# Reading an antibody interface with a sugar fermentation stimulation protein

The target is a sugar fermentation stimulation protein C-terminal domain-containing protein from Cyanophyceae, possibly represented here by just one domain.

Target sequence: MAYGTNKRSRIDLLLTPSAQNPDQRPIYLEVKNTTWTDGSTALFPDTVTERGQKHLIELMGVLPDARAVLVPCLSRPDVTAFAPGDSADPRYGELFRQATNSGVEVLPCCFSFSADAVHWQGTRLVHLD

The binder is an antibody Fv, numbered sequentially along each chain.

Starting design: VH: EVQLLESGGGVVQPGGSLRLSCAASGFDFDLYIMNWVRQAPGRGLEWVSAILPIGGRTYYADSVKGRFTISRDNSKNTLYLQMNSLRAEDTAVYYCAKLFTLLDQPFQSNVNAYWGQGTLVTVSS VL: DIVMTQSPLSLPVTPGEPASISCRSSQSLYYINGKNLLDWYLQKPGQSPQLLIYLASNRASGVPDRFSGSGSGTDFTLKISRVEAEDVGVYYCMQWLQSPYTFGQGTRLEIK

Computed backbone of the complex, before any changes:
């Protein structure tokens, strides 16, 4: 039995907002590694991903009672944007756009890696074209 | 044709238990939030509980928290409500419903909600 | 909990005339997607509820255009431009911005 087939929650993290934040809803957060680039745009997925599709459904399902955040992890500092990999998984692309229109927040986070450390490099844009 | 068919209602004493079932057909059950809504005789609608299609997250009205448990079996297209520690004020028709939510993204003219016919639960001594 | 208050609770109407039902919430129902998370249902005599209006102003599939919804924030209105005999029943507003999701008390529409 694969681990993913027997779990009800696919959301990676549950966060509590700071006391100063006017939006005090809990935050459900899903992290994704990006798998390929096209020019300066990082993409996910690079193949059909039923698991990724279900994660988007789960993220939308906690709305509006909670916040839902997708964090694409970018490991190349020369990447300027993230987009869904529409050519690899058109259904994921449709669900991604549904998710953003429904209020799922997408926050592409860039990191660089050295032998001893992970370095925060800021956020990047989301392209939906 | 969409159908939601509730079953499992009946007469029970206070403190007793019942389990309601709802068989769903005609739509992709495993993509949608499912709900129980009840209506006491001669009264208005009261939302009872909801369950997400994936991840097992559940929501309850305060009046039923700790006593009722919503669940679903997506392989059988079936929604359940386990009702324990029943009280007279739980007497109602219980509806299984797919309500409009953000998962119902309307790119088509087919936006709707679906309700079953209801099953009567009577809690009396 | 968000309290939903409907008025009137009883609405006798002459056929062919307009009807208007008010729904007020104890908190704004405005969501970050620019929509108000407020729906309207009709429960006809002996039937289960049916969706009329979603997101304050959009008609559900198969709902006649004599039904319209309007309002934002805390004040919402359902209008029927010309009441027909089949419009008899109890009308409910419902908010789903925040669990527990809550209904108004209902407005019973009857033909005079």
């Amino acid at each position: 039995m694969a681990y993913g087939t027997n779990k009800r929650s696919r959301i990676d993290l549950l966060l509590t907002p700071s006391a100063q934040n006017p939006d005090q809803r809990p935050i459900y957060l899903e992290v994704k590694n990006t798998t390929w680039t096209d020019g300066s745009t990082a993409l996910f997925p690079d193949t059909v991903t039923e698991r990724g599709q279900k994660h988007l459904i789960e993220l939308m399902g906690v709305l509006p009672d909670a916040r839902a955040v997708l964090v694409p992890c970018l490991s190349r500092p020369d990447v300027t944007a993230f987009a869904p990999g529409d050519s690899a998984d058109p259904r994921y692309g449709e669900l991604f756009r549904q998710a953003t229109n429904s209020g799922v927040e997408v926050l592409p986070c860039c990191f660089s890696f050295s032998a001893d450390a992970v370095h925060w490099q800021g956020t990047r844009l989301v392209h939906l074209d | 044709e969409v159908q939601l068919l509730e079953s499992g209602g009946g007469v029970v004493q206070p403190g007793g238990s019942l389990r309601l079932s709802c068989a769903a057909s005609g739509f992709d059950f495993d993509l949608y939030i499912m709900n129980w809504v009840r209506q006491a005789p001669g009264r208005g609608l009261e939302w009872v509980s909801a369950i997400l299609p994936i991840g097992g997250r559940t929501y309850y009205a305060d009046s039923v928290k700790g006593r009722f448990t919503i669940s679903r079996d997506n392989s059988k297209n079936t929604l359940y409500l386990q009702m324990n520690s029943l009280r007279a004020e739980d007497t109602a028709v219980y509806y299984c419903a797919k309500l409009f939510t953000l998962l119902d993204q309307p790119f088509q003219s087919n936006v709707n909600a679906y309700w079953g016919q209801g099953t009567l639960v009577t809690v009396s001594s | 909990d968000i309290v939903m208050t409907q008025s009137p609770l009883s609405l006798p109407v002459t056929p062919g005339e307009p009807a208007s039902i008010s729904c007020r919430s104890s908190q704004s129902l405005y969501y970050i997607n620019g929509k108000n998370l407020l729906d309207w249902y009709l429960q006809k005599p002996g039937q289960s509820p049916q969706l009329l209006i979603y997101l304050a102003s959009n008609r559900a599939s198969g709902v006649p255009d004599r039904f319209s919804g309007s309002g934002s924030g805390t004040d919402f209105t359902l209008k029927i431009s010309r009441v027909e005999a089949e419009d008899v029943g109890v009308y409910y507003c419902m908010q789903w911005l925040q669990s527990p999701y809550t209904f108004g008390q209902g407005t019973r529409l009857e033909i005079k």

The site spans two helical stretches of the target, around I57 to V62 and Q98 to S102, along with strand residue Y28 and a loop carrying L63, P64 and D65.

Every structure and binding verdict here comes from computation rather than measurement. Each variant is made from, and compared with, the best design so far, called the incumbent.

## 1. Heavy-chain L to P at position 102

Problem: This CDR-H3 leucine rests against target L63 and S102. What happens with proline?

Solution: The swap is predicted to be harmless, and the incumbent stays. Proline gives up that packing but makes a backbone hydrogen bond to target Q98. Contacts are traded elsewhere too, so gains may offset losses.

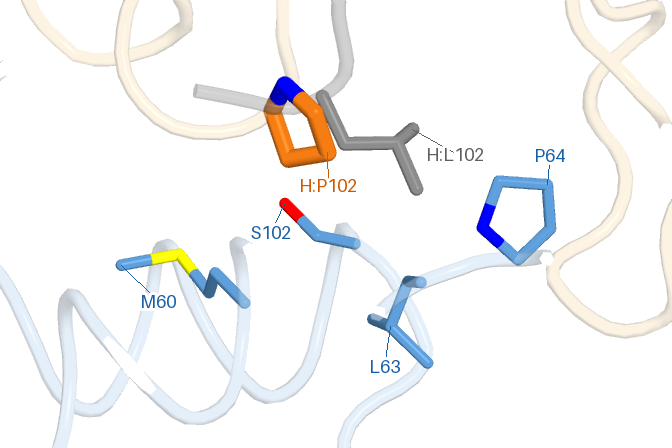
Heavy-chain L to P at position 102, with the old side chain gray, the new one orange, and target M60, L63, P64 and S102 blue. Each close-up shows one of several predicted models, with close polar atoms joined by dashes; the text counts only contacts that most of the models share.

## 2. Light-chain W to Y at position 96

Problem: This CDR-L3 tryptophan lies against target P64. How does a smaller aromatic ring fare?

Solution: Predicted affinity is far lower, and the swap is dropped. The variant cannot be placed reliably, so its contacts are unknown. Tryptophan's broad face may cover the proline in a way tyrosine cannot.

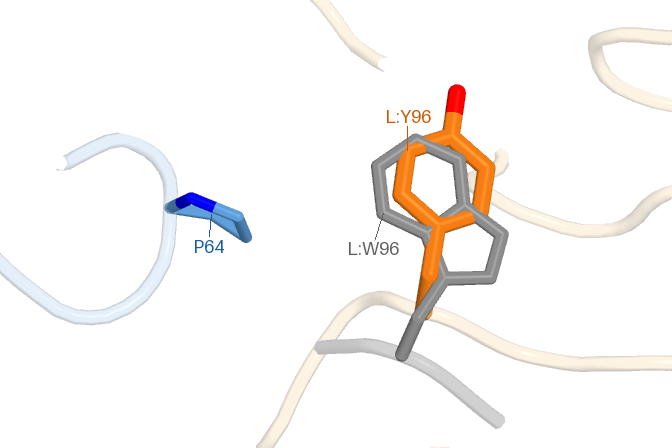
Light-chain W to Y at position 96, with target P64.

## 3. Heavy-chain I to L at position 33

Problem: This CDR-H1 isoleucine only grazes target G61. Does moving its branch point matter?

Solution: The swap is predicted to stabilize the complex, and this variant becomes the incumbent. The binder shifts, leaving the leucine just brushing target D65. Heavy-chain L31, L52 and P53 gain packing with target I57, Y28 and G61 respectively, while heavy-chain L52 and I54 lose earlier contacts. The benefit probably comes from this resettling.

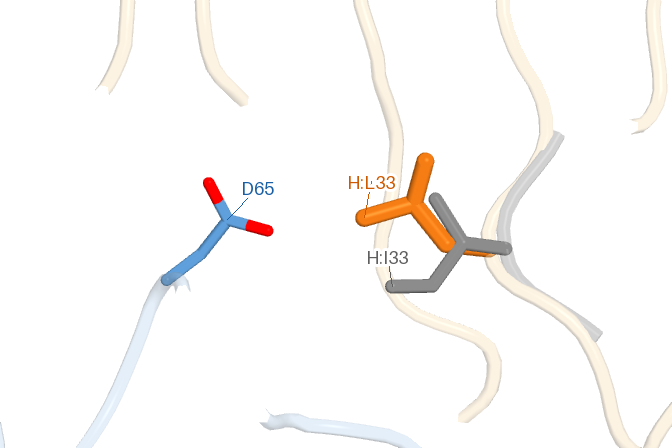
Heavy-chain I to L at position 33, with target D65 and the old binder overlaid on the new pose.

## 4. Heavy-chain F to T at position 107

Problem: This CDR-H3 phenylalanine lightly touches target Q98. What does small, polar threonine do?

Solution: Predicted affinity is about the same, so the incumbent stands. Threonine has no consistent target contact, suggesting that the ring contributes little.

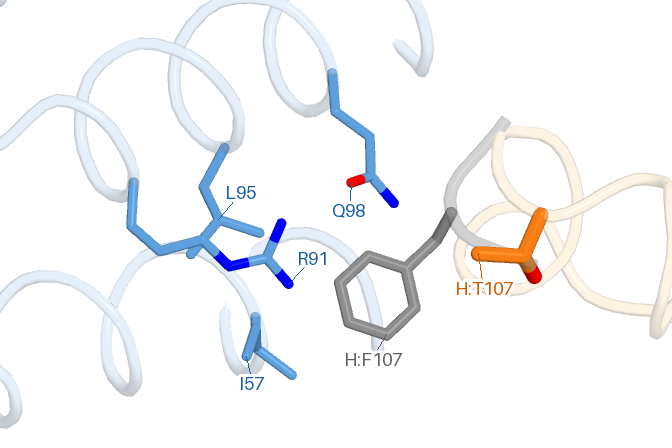
Heavy-chain F to T at position 107, with target I57, R91, L95 and Q98.

## 5. Heavy-chain Y to D at position 59

Problem: This CDR-H2 tyrosine leans on target D65 and hydrogen-bonds to its backbone. What follows from aspartate?

Solution: The swap is expected to reduce affinity and is not kept. Neither contact persists. Aspartate is probably too short, and its charge may repel target D65.

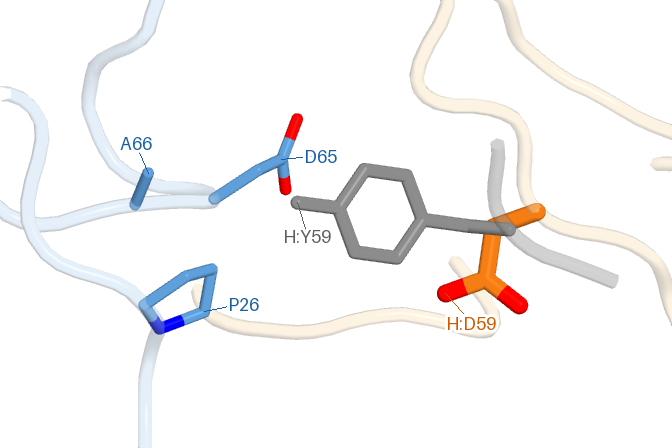
Heavy-chain Y to D at position 59, with target P26, D65 and A66.

## 6. Light-chain L to F at position 37

Problem: This CDR-L1 leucine sits against target P64. How does phenylalanine compare?

Solution: It is predicted to destabilize the complex severely, so leucine stays. The ring still meets target P64, but heavy-chain P53, I54 and L102 lose their packing with target G61, V62 and P64 respectively. Although other contacts form, the extra bulk may disturb the fit around this loop.

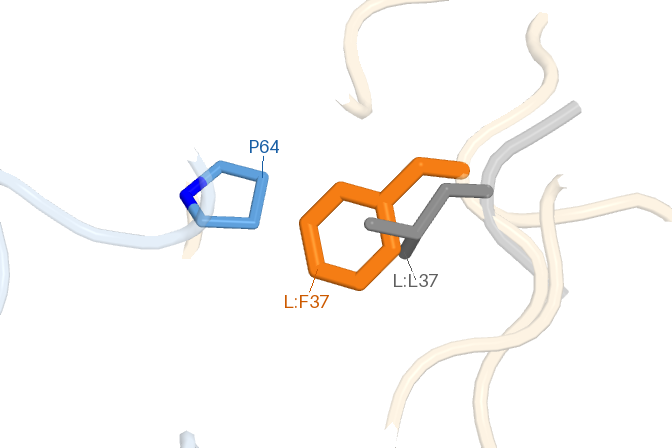
Light-chain L to F at position 37, with target P64.

## 7. Heavy-chain L to I at position 52

Problem: This CDR-H2 leucine nestles against target Y28 and V62. What does its isomer do?

Solution: Predicted affinity is lower, and the incumbent remains. Isoleucine only skims target Y28, G61 and V62, and heavy-chain I54 loses its packing with target V62. Branching nearer the backbone seems to suit this patch less well.

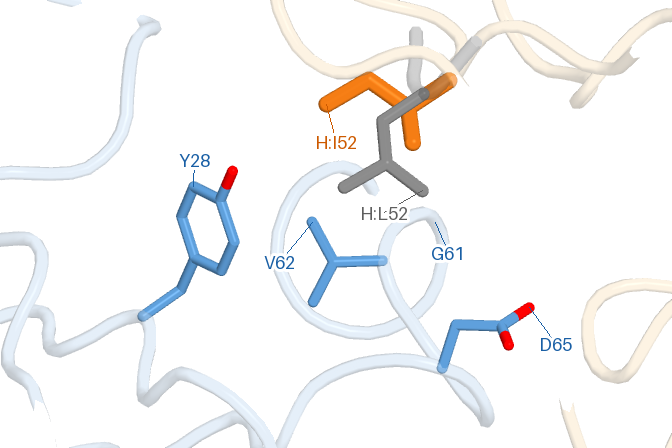
Heavy-chain L to I at position 52, with target Y28, G61, V62 and D65.

## 8. Heavy-chain D to Y at position 30

Problem: This CDR-H1 aspartate has no regular partner on the target. What does a large aromatic change?

Solution: The swap is predicted to be harmless but is not adopted. Tyrosine finds no lasting contact either, probably because the position lies outside the interface proper.

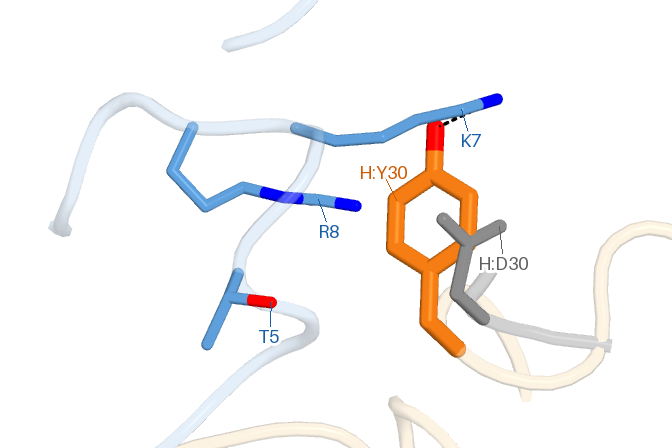
Heavy-chain D to Y at position 30, with target T5, K7 and R8.

## 9. Heavy-chain D to S at position 30

Problem: What if the same unengaged aspartate becomes a small, neutral serine?

Solution: Affinity is expected to stay about level, leaving the incumbent in place. Serine is also unengaged, while heavy-chain L102 trades target P64 for S102. Neither size nor charge appears to matter much here.

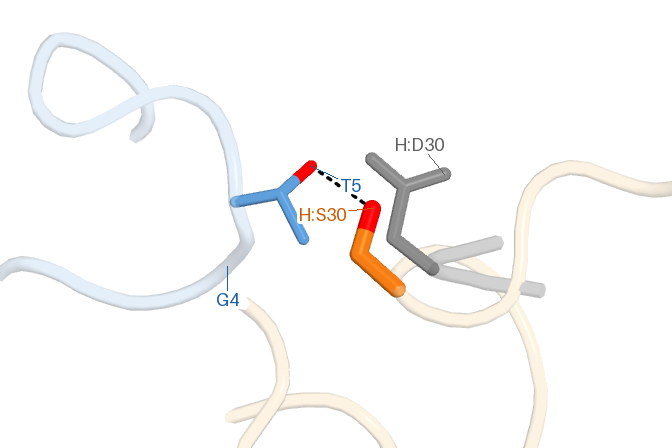
Heavy-chain D to S at position 30, with target G4 and T5.

## 10. Heavy-chain L to Y at position 102

Problem: In the incumbent, this leucine contacts target L63 and P64. How does tyrosine fare?

Solution: The swap is predicted to be very harmful and is discarded. Tyrosine keeps target L63, exchanges P64 for S102, and makes a backbone hydrogen bond to target Q98. These contacts do not explain so large a drop. Since compact proline is tolerated in the starting design, bulk may be the difficulty.

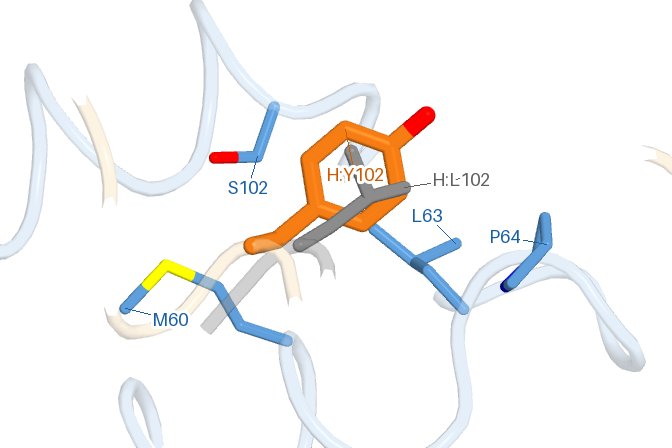
Heavy-chain L to Y at position 102, with target M60, L63, P64 and S102.

## 11. Light-chain Y to K at position 31

Problem: This CDR-L1 tyrosine presses on target P64. What happens with flexible, positively charged lysine?

Solution: The swap is expected to reduce affinity sharply, and the incumbent holds. No trustworthy binding arrangement emerges. A plausible cause is the loss of an aromatic face, a favorable partner for a proline ring.

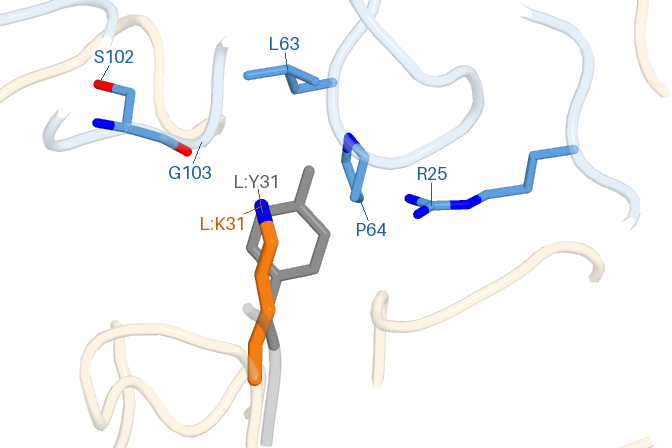
Light-chain Y to K at position 31, overlaid on the earlier design's pose, with target R25, L63, P64, S102 and G103.

## 12. Light-chain Y to D at position 31

Problem: What if that tyrosine beside target P64 becomes negatively charged aspartate?

Solution: Predicted affinity is lower than the incumbent's, so tyrosine stays. Aspartate only brushes target S102, and heavy-chain L102 also loses target P64. With both charges disfavored, the missing ring is the likely common cause.

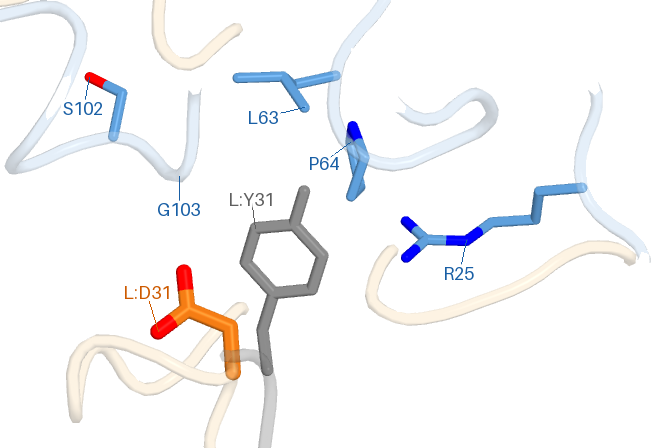
Light-chain Y to D at position 31, with target R25, L63, P64, S102 and G103.

## 13. Light-chain L to V at position 97

Problem: This CDR-L3 leucine scarcely reaches target P64. Does shortening it matter?

Solution: The swap is predicted to be harmless, and the incumbent is unchanged. Valine keeps the same faint contact, so there is probably little to lose. Heavy-chain L102 loses target P64, while heavy-chain F107 gains target Q98.

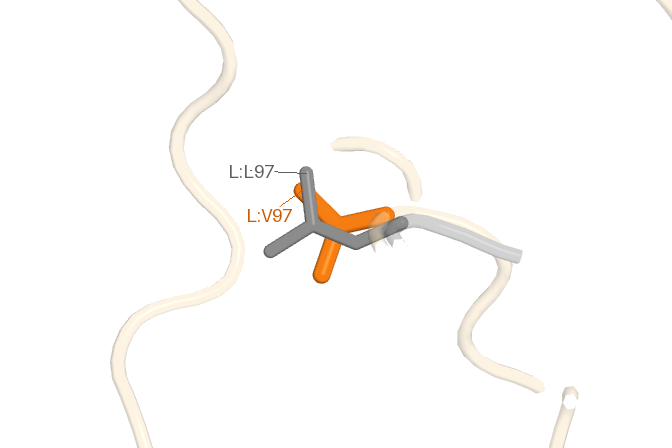
Light-chain L to V at position 97, with no target residue near enough to draw.

## 14. Light-chain Y to L at position 101

Problem: This CDR-L3 tyrosine lies against target D65 and hydrogen-bonds to it. What does leucine do?

Solution: It is predicted to destabilize the complex greatly and is set aside. Leucine makes no stable target contact, and the binder shifts. The likely reason is that a nonpolar side chain offers the carboxylate no hydrogen bond.

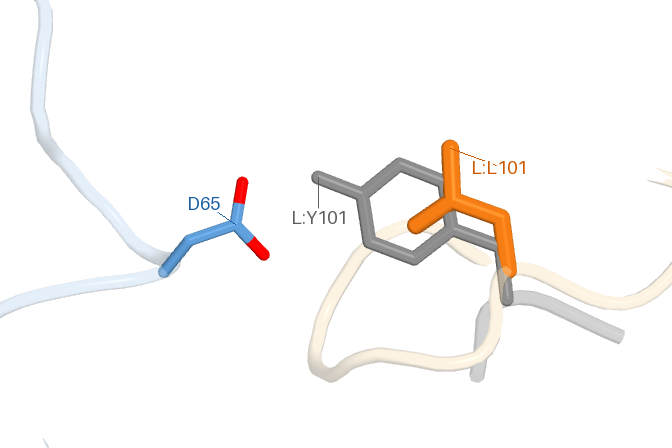
Light-chain Y to L at position 101, with target D65.

## 15. Light-chain Y to R at position 101

Problem: What if the same tyrosine, hydrogen-bonded to target D65, becomes arginine?

Solution: The swap is expected to enhance affinity, and this variant becomes the incumbent. Arginine forms a salt bridge with target D65, against which heavy-chain L33 now packs. Heavy-chain I54 gains a backbone hydrogen bond to target Y28, and light-chain Y31 bonds to the backbone of target S102. Arginine probably preserves tyrosine's donor role while adding a complementary charge.

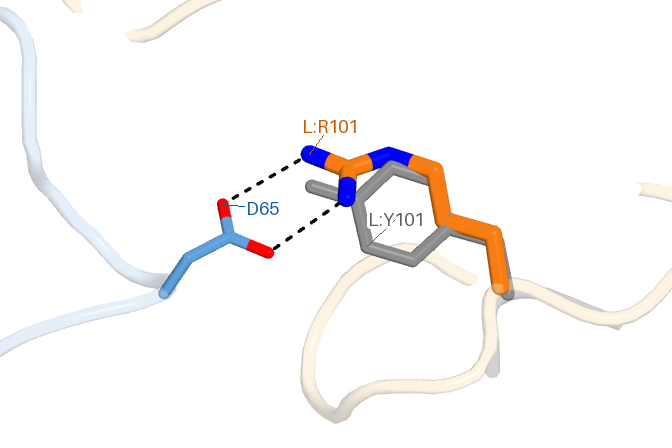
Light-chain Y to R at position 101, with target D65.

## What this target wants

The best design carries two swaps, heavy-chain I to L at position 33 and light-chain Y to R at position 101. Its predicted affinity is far higher than the starting design's, and its interface is modelled with confidence.

Final design: VH: EVQLLESGGGVVQPGGSLRLSCAASGFDFDLYLMNWVRQAPGRGLEWVSAILPIGGRTYYADSVKGRFTISRDNSKNTLYLQMNSLRAEDTAVYYCAKLFTLLDQPFQSNVNAYWGQGTLVTVSS VL: DIVMTQSPLSLPVTPGEPASISCRSSQSLYYINGKNLLDWYLQKPGQSPQLLIYLASNRASGVPDRFSGSGSGTDFTLKISRVEAEDVGVYYCMQWLQSPRTFGQGTRLEIK

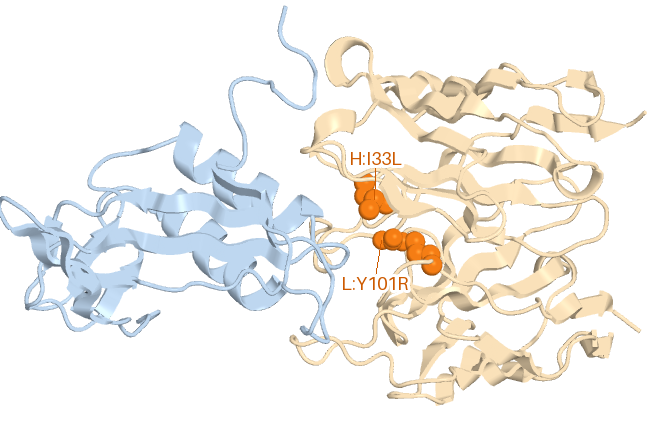
The whole final complex, with the target pale blue, the binder pale orange, and side chains that differ from the start as orange spheres.

The predictions favor a close fit around target P64, with tryptophan at light-chain 96, tyrosine at light-chain 31, and moderately sized nonpolar residues at light-chain 37 and heavy-chain 102. At target D65, they favor a hydrogen-bond donor at light-chain 101, with arginine the best of those tried, supported by heavy-chain Y59.

Shape appears to matter even between isomers, as leucine is preferred to isoleucine at heavy-chain 33 and 52. Heavy-chain L31, L103 and Q105 contact the target's helices, but their preferences are untested. Heavy-chain 30 and 107 and light-chain 97 tolerate the swaps tried without predicted gain.

The predictions argue against shrinking or removing the aromatics around target P64, replacing the leucines that pack against it with bulky aromatics, or giving target D65 acidic or nonpolar side chains in place of its hydrogen-bond partners.